# Tuning an antibody against a common bean protein

The target is the bifunctional inhibitor/plant lipid transfer protein/seed storage helical domain-containing protein from Phaseolus vulgaris.

Target sequence: MVWPTRLSEGQMPASCDEYNPLFSPCVPYLVNPDFGIPSPRCCAGAAQVFGKANNPAAIQKLCTCLVVTMPSLSFKPQKLTQLSAACKIKLLFPIDKCIKA

Starting antibody Fv, numbered sequentially along each chain: VH: EVQLVESGGGLVQPGGSLRLSCAASGFTSSDLDMHWVRQAPGKGLEWVAYIISDLSYTSYADSVKGRFTISADTSKNTAYLQMNSLRAEDTAVYYCARVTNPEVEPIDYWGQGTLVTVSS VL: DIQMTQSPSSLSASVGDRVTITCRASQSIGNSLAWYQQKPGKAPKLLIYSASSLQSGVPSRFSGSRSGTDFTLTISSLQPEDFATYYCQQHAGLPYTFGQGTKVEIK

Here is the predicted structure of the unmutated complex.
């Protein structure tokens, strides 16, 4: 599990640090194609992360952090777009647009 | 010694309310992550609700959403289930339950249960 | 939601018998399946988690296995204290869902 290691302080904006402890439980779901259900702890953290993305500046911050993180963990983009549905979290923005940018 | 003790069950009329308590002891005080699971008389087990107190995260079964509220008071190591608008089908023994190993997340500690009877 | 289909609903057996109980998940849950034992008037007790891992303090006559979405609880030699109702439960995601239960009765 390399989320925090690949995104050391020198490679990731400090503004992304609040997401690491909330999203790290989701890494087994995101990086493993055979693990198709996010854990309750993953869903709890994801709900907080996505709940913070409730205005344009917060959405852009989250998108920036996801773009930096996704290639370093080699997870499939569709797993991230499916995460909100799997956790029954109502997204206020199209997260797939962050990933495609 | 780890313990979960439920209380607050009883007889209530349809449309009424009850508040269940689950006092935890012998666990680490920083981890008040609680499930409620119920079992109707002679029937199987049904998951009801979950709280992760440090994240203010709650989740509910569809059958109770909007009527039940789970909460926690970490200073008392106690979780609560506020049950409103009770129906006959809510009649069950209510267990509080806990996960010791969050990485695999099986429920591995259960309380003794408290009976809630919803009847005219 | 993930449905858990458990069979049989009941069985009769003698002390010393080998007993198997099966549980099928409606979709892949990996190894995230638990087995519980419940005696009348008591809370469920965890026997097996992660499909095949034996909970601490549980006798080794209990074992679990997985093939795809099919899971099996085996009691290799039934003891008098094993007459109970057994439930499977997926612990892969919420809502947690349980099988209907299997009552193991004395023959």
């Amino acid at each position: 599990m390399v989320w925090p290691t690949r995104l050391s302080e020198g490679q990731m904006p400090a503004s992304c640090d609040e997401y690491n402890p909330l999203f790290s439980p989701c890494v087994p779901y995101l990086v493993n194609p055979d693990f198709g259900i996010p854990s309750p702890r993953c869903c709890a953290g994801a709900a907080q992360v996505f709940g913070k993305a409730n205005n344009p500046a917060a959405i852009q911050k989250l998108c920036t952090c996801l773009v930096v993180t996704m290639p370093s963990l080699s997870f499939k983009p569709q797993k991230l777009t499916q995460l909100s549905a799997a956790c029954k979290i109502k997204l206020l923005f199209p997260i797939d647009k962050c990933i495609k940018a | 010694e780890v313990q979960l003790v439920e209380s607050g069950g009883g007889l209530v009329q349809p449309g009424g309310s009850l508040r269940l308590s689950c006092a935890a002891s012998g666990f680490t005080s920083s981890d008040l992550d609680m499930h409620w699971v119920r079992q109707a008389p002679g029937k199987g087990l049904e998951w009801v609700a979950y709280i992760i107190s440090d994240l203010s995260y709650t989740s509910y079964a569809d059958s109770v959403k909007g009527r039940f509220t789970i909460s926690a008071d970490t200073s008392k190591n106690t979780a609560y289930l506020q049950m409103n608008s009770l129906r006959a089908e809510d009649t069950a023994v209510y267990y509080c339950a806990r996960v010791t190993n969050p990485e695999v997340e099986p429920i591995d500690y259960w309380g003794q249960g408290t009976l809630v009877t919803v009847s005219s | 939601d993930i449905q858990m289909t458990q069979s049989p609903s009941s069985l009769s057996a003698s002390v010393g018998d080998r007993v198997t109980i099966t549980c099928r998940a409606s979709q892949s849950i990996g190894n995230s399946l638990a087995w519980y034992q419940q005696k009348p008037g008591k809370a469920p007790k965890l026997l097996i988690y992660s499909a095949s891992s034996l909970q601490s303090g549980v006798p080794s006559r209990f074992s679990g296995s997985r093939s795809g979405t099919d899971f099996t609880l085996t009691i290799s030699s039934l003891q008098p204290e094993d007459f109970a109702t057994y439930y499977c439960q997926q612990h892969a995601g919420l809502p947690y869902t349980f099988g209907q239960g299997t009552k193991v009765e004395i023959k």

All structures and binding changes described here are a computational model's predictions, not laboratory observations.

## The Arg41 helix and the loop before it

Trial 1: What does heavy-chain I52L do to the starting design, our initial reference?

Prediction: The mutant underperforms in silico and is dropped. Ile52, in CDR-H2, rests against target Arg41, whereas the leucine version has no reliable binding pose. Moving the side chain's branch point may spoil the fit among these particular neighbours.

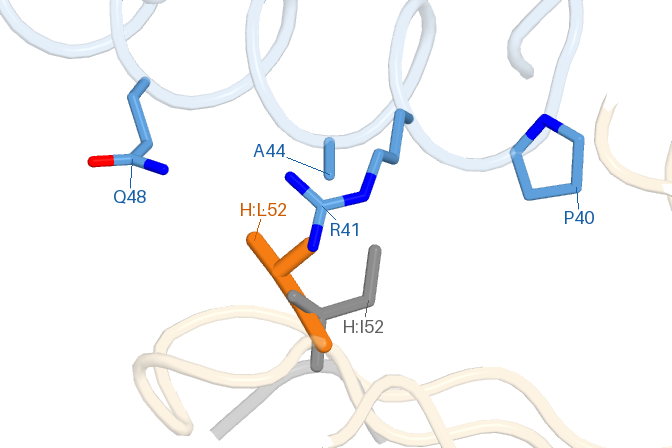
Heavy-chain I52L, with the old side chain in gray, the new one in orange, and target residues including Pro40 and Arg41 in blue. Here and below, any dashes link polar atoms that lie close in one sampled model; the text goes by what most predictions agree on, which may be fewer bonds.

Trial 2: How does light-chain A92L fare?

Prediction: It outperforms the reference in silico and replaces it. In CDR-L3, Ala92 meets only target Ile37, while leucine also reaches Phe35. Covering more of this hydrophobic loop probably outweighs two shifts elsewhere: heavy-chain Glu105 leaves target Pro40, and heavy-chain Lys65 nears the like-charged target Lys88.

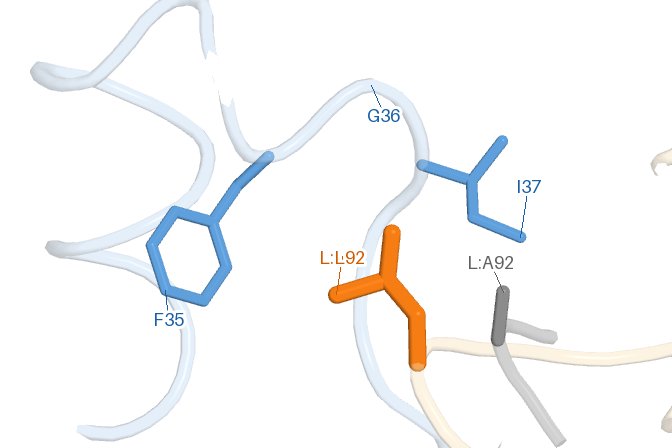
Light-chain A92L beside target Phe35, Gly36 and Ile37.

Trial 3: What happens with light-chain S28E and G93A together?

Prediction: The pair underperforms badly in silico. In the reference, Ser28 of CDR-L1 hydrogen-bonds to the backbone of target Asp34, and Gly93 of CDR-L3 grazes the target from Ile37 to Pro40. The mutant cannot be placed confidently. Glutamate might repel Asp34, or alanine might crowd the loop, but the effects are not separated.

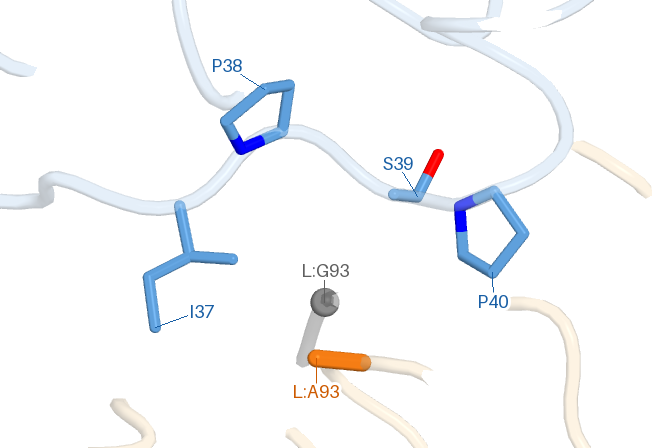
Light-chain G93A with target Ile37 through Pro40.

Trial 4: What if heavy-chain L55Y accompanies light-chain L92A?

Prediction: The result is about level in silico, so the reference stays. Tyr55 in CDR-H2 keeps leucine's contact with target Ala44 and its backbone hydrogen bond to Gln48, and adds packing against target Leu22 and Gln48. Light-chain Ala92 gives up target Phe35. Since trial 2 favors Leu92, tyrosine may be offsetting that loss, though it is not tested alone.

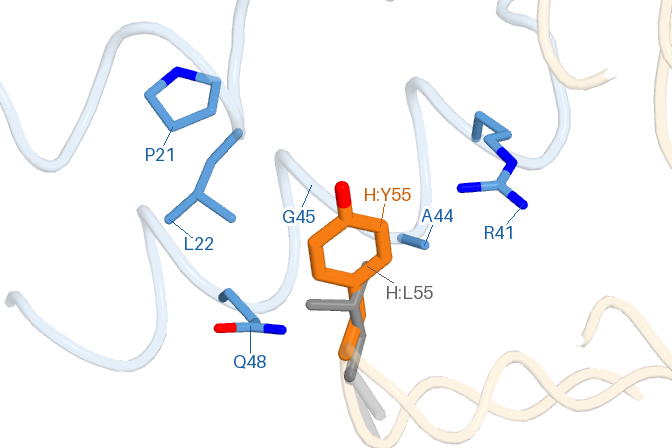
Heavy-chain L55Y near target Leu22, Ala44 and Gln48.

## Around target Pro40 and Arg41

Trial 5: How do heavy-chain Y50L and light-chain Y96V compare with the reference?

Prediction: They roughly match it in silico and are not kept. Both tyrosines lie against target Pro40. Heavy-chain Leu50 preserves that contact, light-chain Val96 loses it, and heavy-chain Ile52 now reaches the proline. This suggests that aliphatic side chains can cover Pro40 about as well as these aromatic rings.

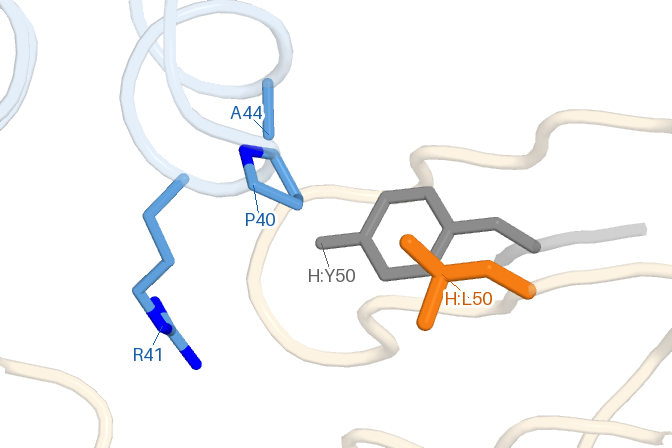
Heavy-chain Y50L with target Pro40, Arg41 and Ala44.

Trial 6: What comes of heavy-chain L32F plus light-chain G93L?

Prediction: In silico, this variant underperforms by a wide margin. Heavy-chain Leu32 has no lasting target contact, while light-chain Gly93 skims the loop leading to target Pro40. With both enlarged, no dependable pose emerges. Crowding at position 93 is plausible, but phenylalanine could also disturb CDR-H1.

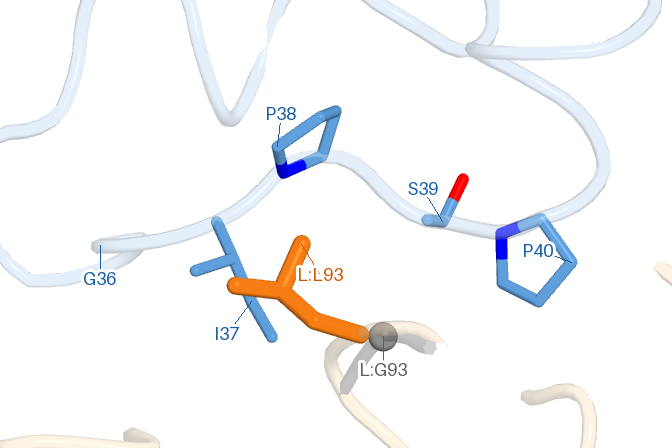
Light-chain G93L, laid onto the earlier design's pose, with target Gly36 through Pro40.

Trial 7: What does light-chain G93Q do alone?

Prediction: It greatly underperforms in silico. Glycine's light touch along target Ile37 to Pro40 gives way to an uncertain pose, and here a single mutation is responsible. Together with the alanine and leucine variants, this suggests that the site needs glycine's small size or backbone freedom. Gly93 stays.

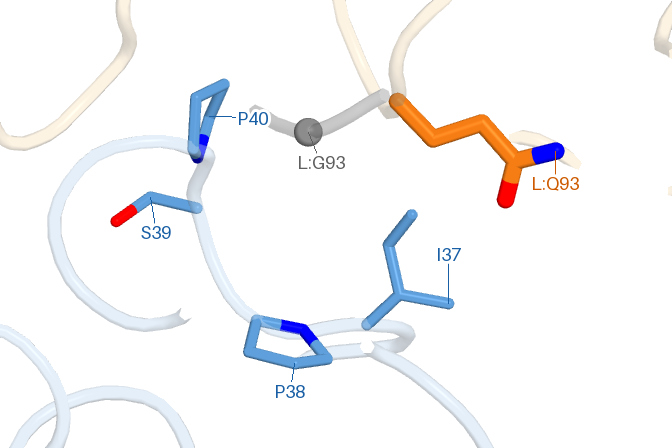
Light-chain G93Q alongside target Ile37, Pro38, Ser39 and Pro40.

Trial 8: What is the effect of heavy-chain D31E?

Prediction: Little changes in silico, and aspartate is retained. Asp31 of CDR-H1 only brushes target Arg41, and glutamate makes no persistent contact. The position seems too peripheral for a longer acid to matter.

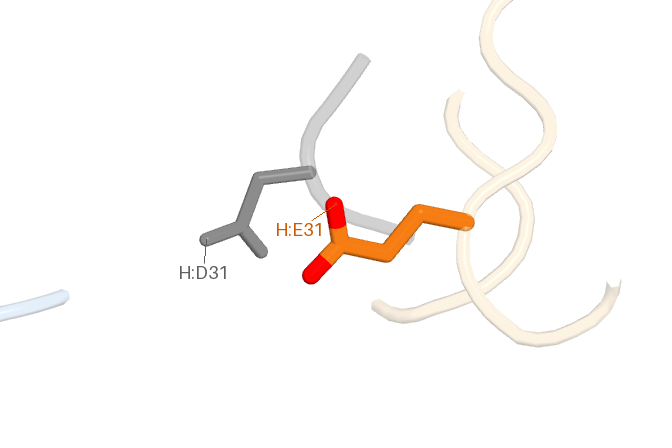
Heavy-chain D31E, with the old binder laid onto the new pose and no target residue close enough to draw.

Trial 9: Where do heavy-chain Y50F and light-chain L94Q leave the design?

Prediction: It underperforms severely in silico. Both original residues press against target Pro40, and the mutant has no trustworthy pose. Phenylalanine removes a hydroxyl, while glutamine brings a polar amide to a nonpolar contact. Trial 5 tolerates losing heavy-chain Tyr50, which makes glutamine the likelier cause without proving it.

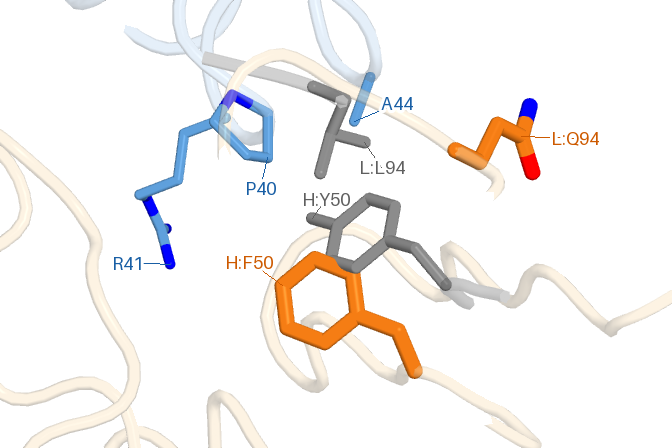
Heavy-chain Y50F and light-chain L94Q with target Pro40, Arg41 and Ala44.

Trial 10: What about light-chain L94F?

Prediction: Phenylalanine underperforms sharply in silico, so Leu94 remains. Leucine sits against target Pro40, but the aromatic version cannot be positioned reliably. Hydrophobicity alone appears insufficient, and leucine's size and shape probably matter too.

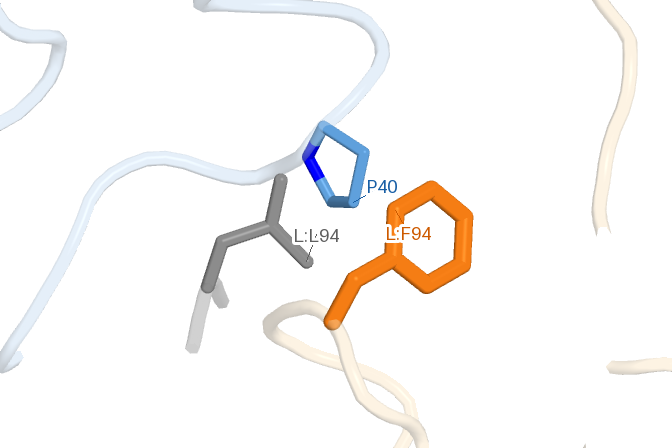
Light-chain L94F next to target Pro40.

## The flanks at target Gln48 and Asp34

Trial 11: How does the design respond to heavy-chain L55V?

Prediction: It underperforms in silico, and leucine is kept. Valine touches target Gln48 but loses leucine's backbone hydrogen bond to it, along with the packing against target Ala44. A shorter, beta-branched side chain seems less able to span this helix face.

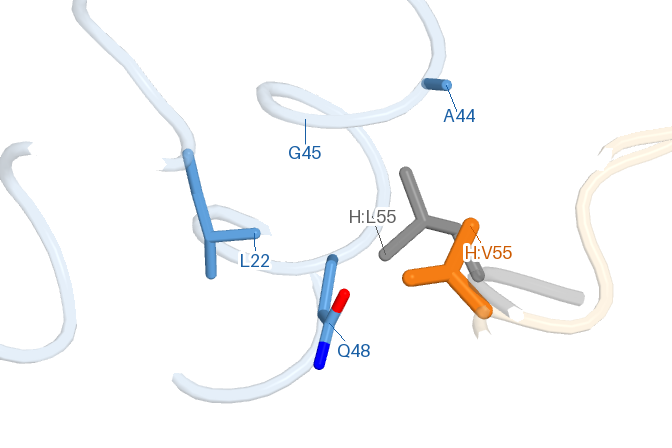
Heavy-chain L55V with target Leu22, Ala44 and Gln48.

Trial 12: What follows from light-chain G30S?

Prediction: Serine outperforms glycine in silico, giving a new reference. Gly30 in CDR-L1 hardly reaches target Asp34. Ser30 nestles against target Asp34 and Phe35 and forms a backbone-to-backbone hydrogen bond with Asp34. Light-chain Ser28 also gains packing with Asp34 and a backbone hydrogen bond with target Gly36. The small side chain may help the two loops settle together.

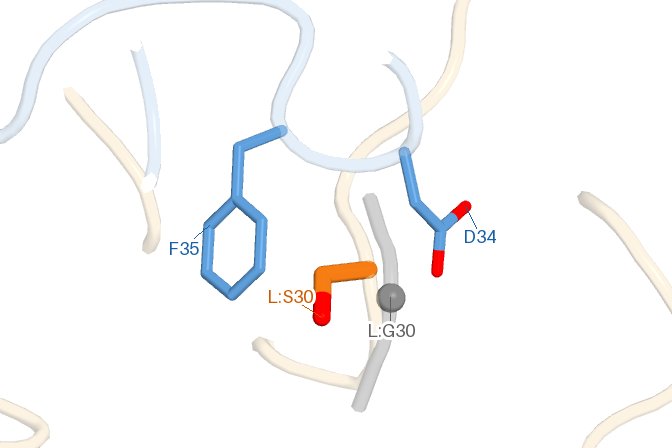
Light-chain G30S beside target Asp34 and Phe35.

## The heavy-chain loops at target Arg41

Trial 13: What happens when heavy-chain I52L is paired with heavy-chain D54E?

Prediction: The combination outperforms in silico and becomes the reference. Leu52 lies against target Arg41 as isoleucine does, and Glu54 maintains aspartate's salt bridge to it. The new contacts are elsewhere: heavy-chain Leu55 reaches target Leu22, heavy-chain Pro102 meets Arg41, and heavy-chain Glu105 hydrogen-bonds to target Ser39.

I52L alone underperforms in trial 1, so context seems to matter. The longer acid may let leucine fit, but D54E is never tested alone and the light chain has also changed, so neither mutation can take the credit.

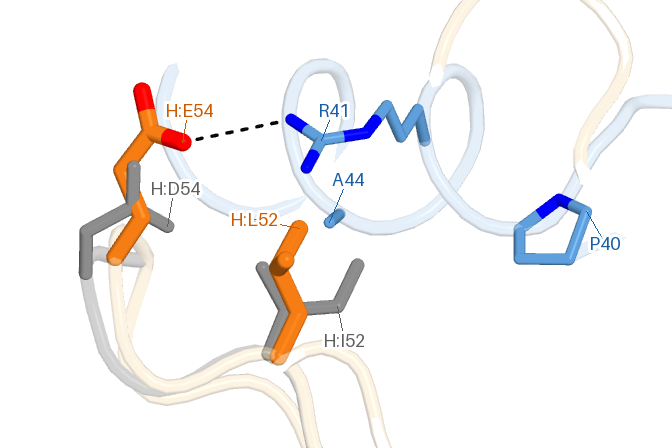
Heavy-chain I52L and D54E with target Pro40, Arg41 and Ala44.

Trial 14: What does heavy-chain P102N bring?

Prediction: It is roughly a tie in silico, and proline stays. Either residue at this CDR-H3 position contacts target Arg41, suggesting that the proline ring is not essential.

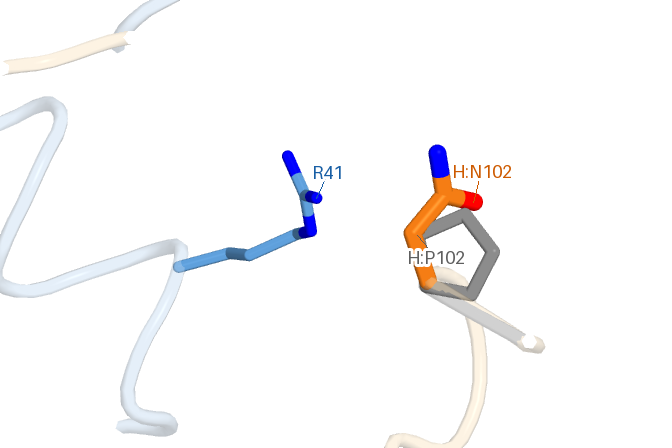
Heavy-chain P102N near target Arg41.

## The light-chain loops at target Phe35

Trial 15: How do heavy-chain L55A and light-chain L92I fare together?

Prediction: They underperform in silico and are discarded. Light-chain Ile92 keeps leucine's contacts with target Phe35 and Ile37. Heavy-chain Ala55 loses target Leu22 and the hydrogen bond to Gln48, and only grazes Ala44 and Gln48. That echoes the valine result and points toward position 55, although isoleucine may contribute.

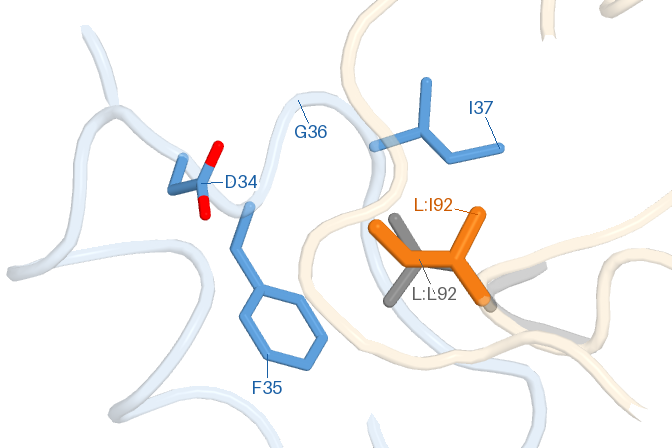
Light-chain L92I with target Asp34 through Ile37.

Trial 16: What is the result of light-chain S30T?

Prediction: Threonine performs about on par in silico, so serine is retained. Thr30 still lies against target Asp34 and Phe35 but lacks the backbone hydrogen bond. Light-chain Arg66 loses its salt bridge to Asp34, while light-chain Ser28 trades its bond with target Gly36 for one to the Asp34 backbone. The contacts do not fully explain why these losses cost so little.

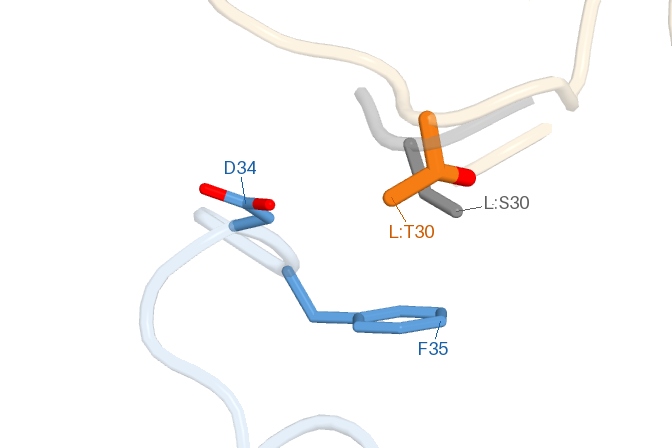
Light-chain S30T with target Asp34 and Phe35.

## The whole interface

The best design is the reference from trial 13, carrying heavy-chain I52L and D54E with light-chain G30S and A92L. It far outperforms the start in silico, and its interface is predicted with confidence.

Final sequence: VH: EVQLVESGGGLVQPGGSLRLSCAASGFTSSDLDMHWVRQAPGKGLEWVAYILSELSYTSYADSVKGRFTISADTSKNTAYLQMNSLRAEDTAVYYCARVTNPEVEPIDYWGQGTLVTVSS VL: DIQMTQSPSSLSASVGDRVTITCRASQSISNSLAWYQQKPGKAPKLLIYSASSLQSGVPSRFSGSRSGTDFTLTISSLQPEDFATYYCQQHLGLPYTFGQGTKVEIK

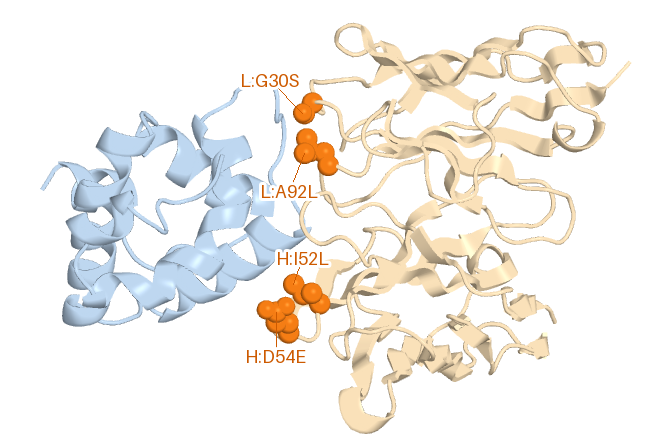
The final complex, with the target in pale blue, the binder in pale orange and side chains that differ from the start as orange spheres.

At target Arg41, the predictions favor acids backed by nonpolar packing: heavy-chain Asp33 and Glu54 form salt bridges, with Leu52 alongside. Leu52 is favored only in the setting that includes Glu54. Further along the helix, heavy-chain Tyr57 covers target Cys43 and Ala44, and heavy-chain position 55 suits a side chain with reach, such as leucine or perhaps tyrosine.

At target Pro40, they favor a snug nonpolar contact from light-chain Leu94, with Gly93 beside it. Heavy-chain Tyr50 and light-chain Tyr96 appear more replaceable.

Along the target loop from Asp34 to Ile37, they favor leucine at light-chain position 92 to cover Phe35 and Ile37, and serine or threonine at light-chain position 30 beside Asp34.

The predictions argue against adding a side chain at light-chain position 93, replacing light-chain Leu94 with an aromatic or probably a polar residue, and shortening heavy-chain Leu55.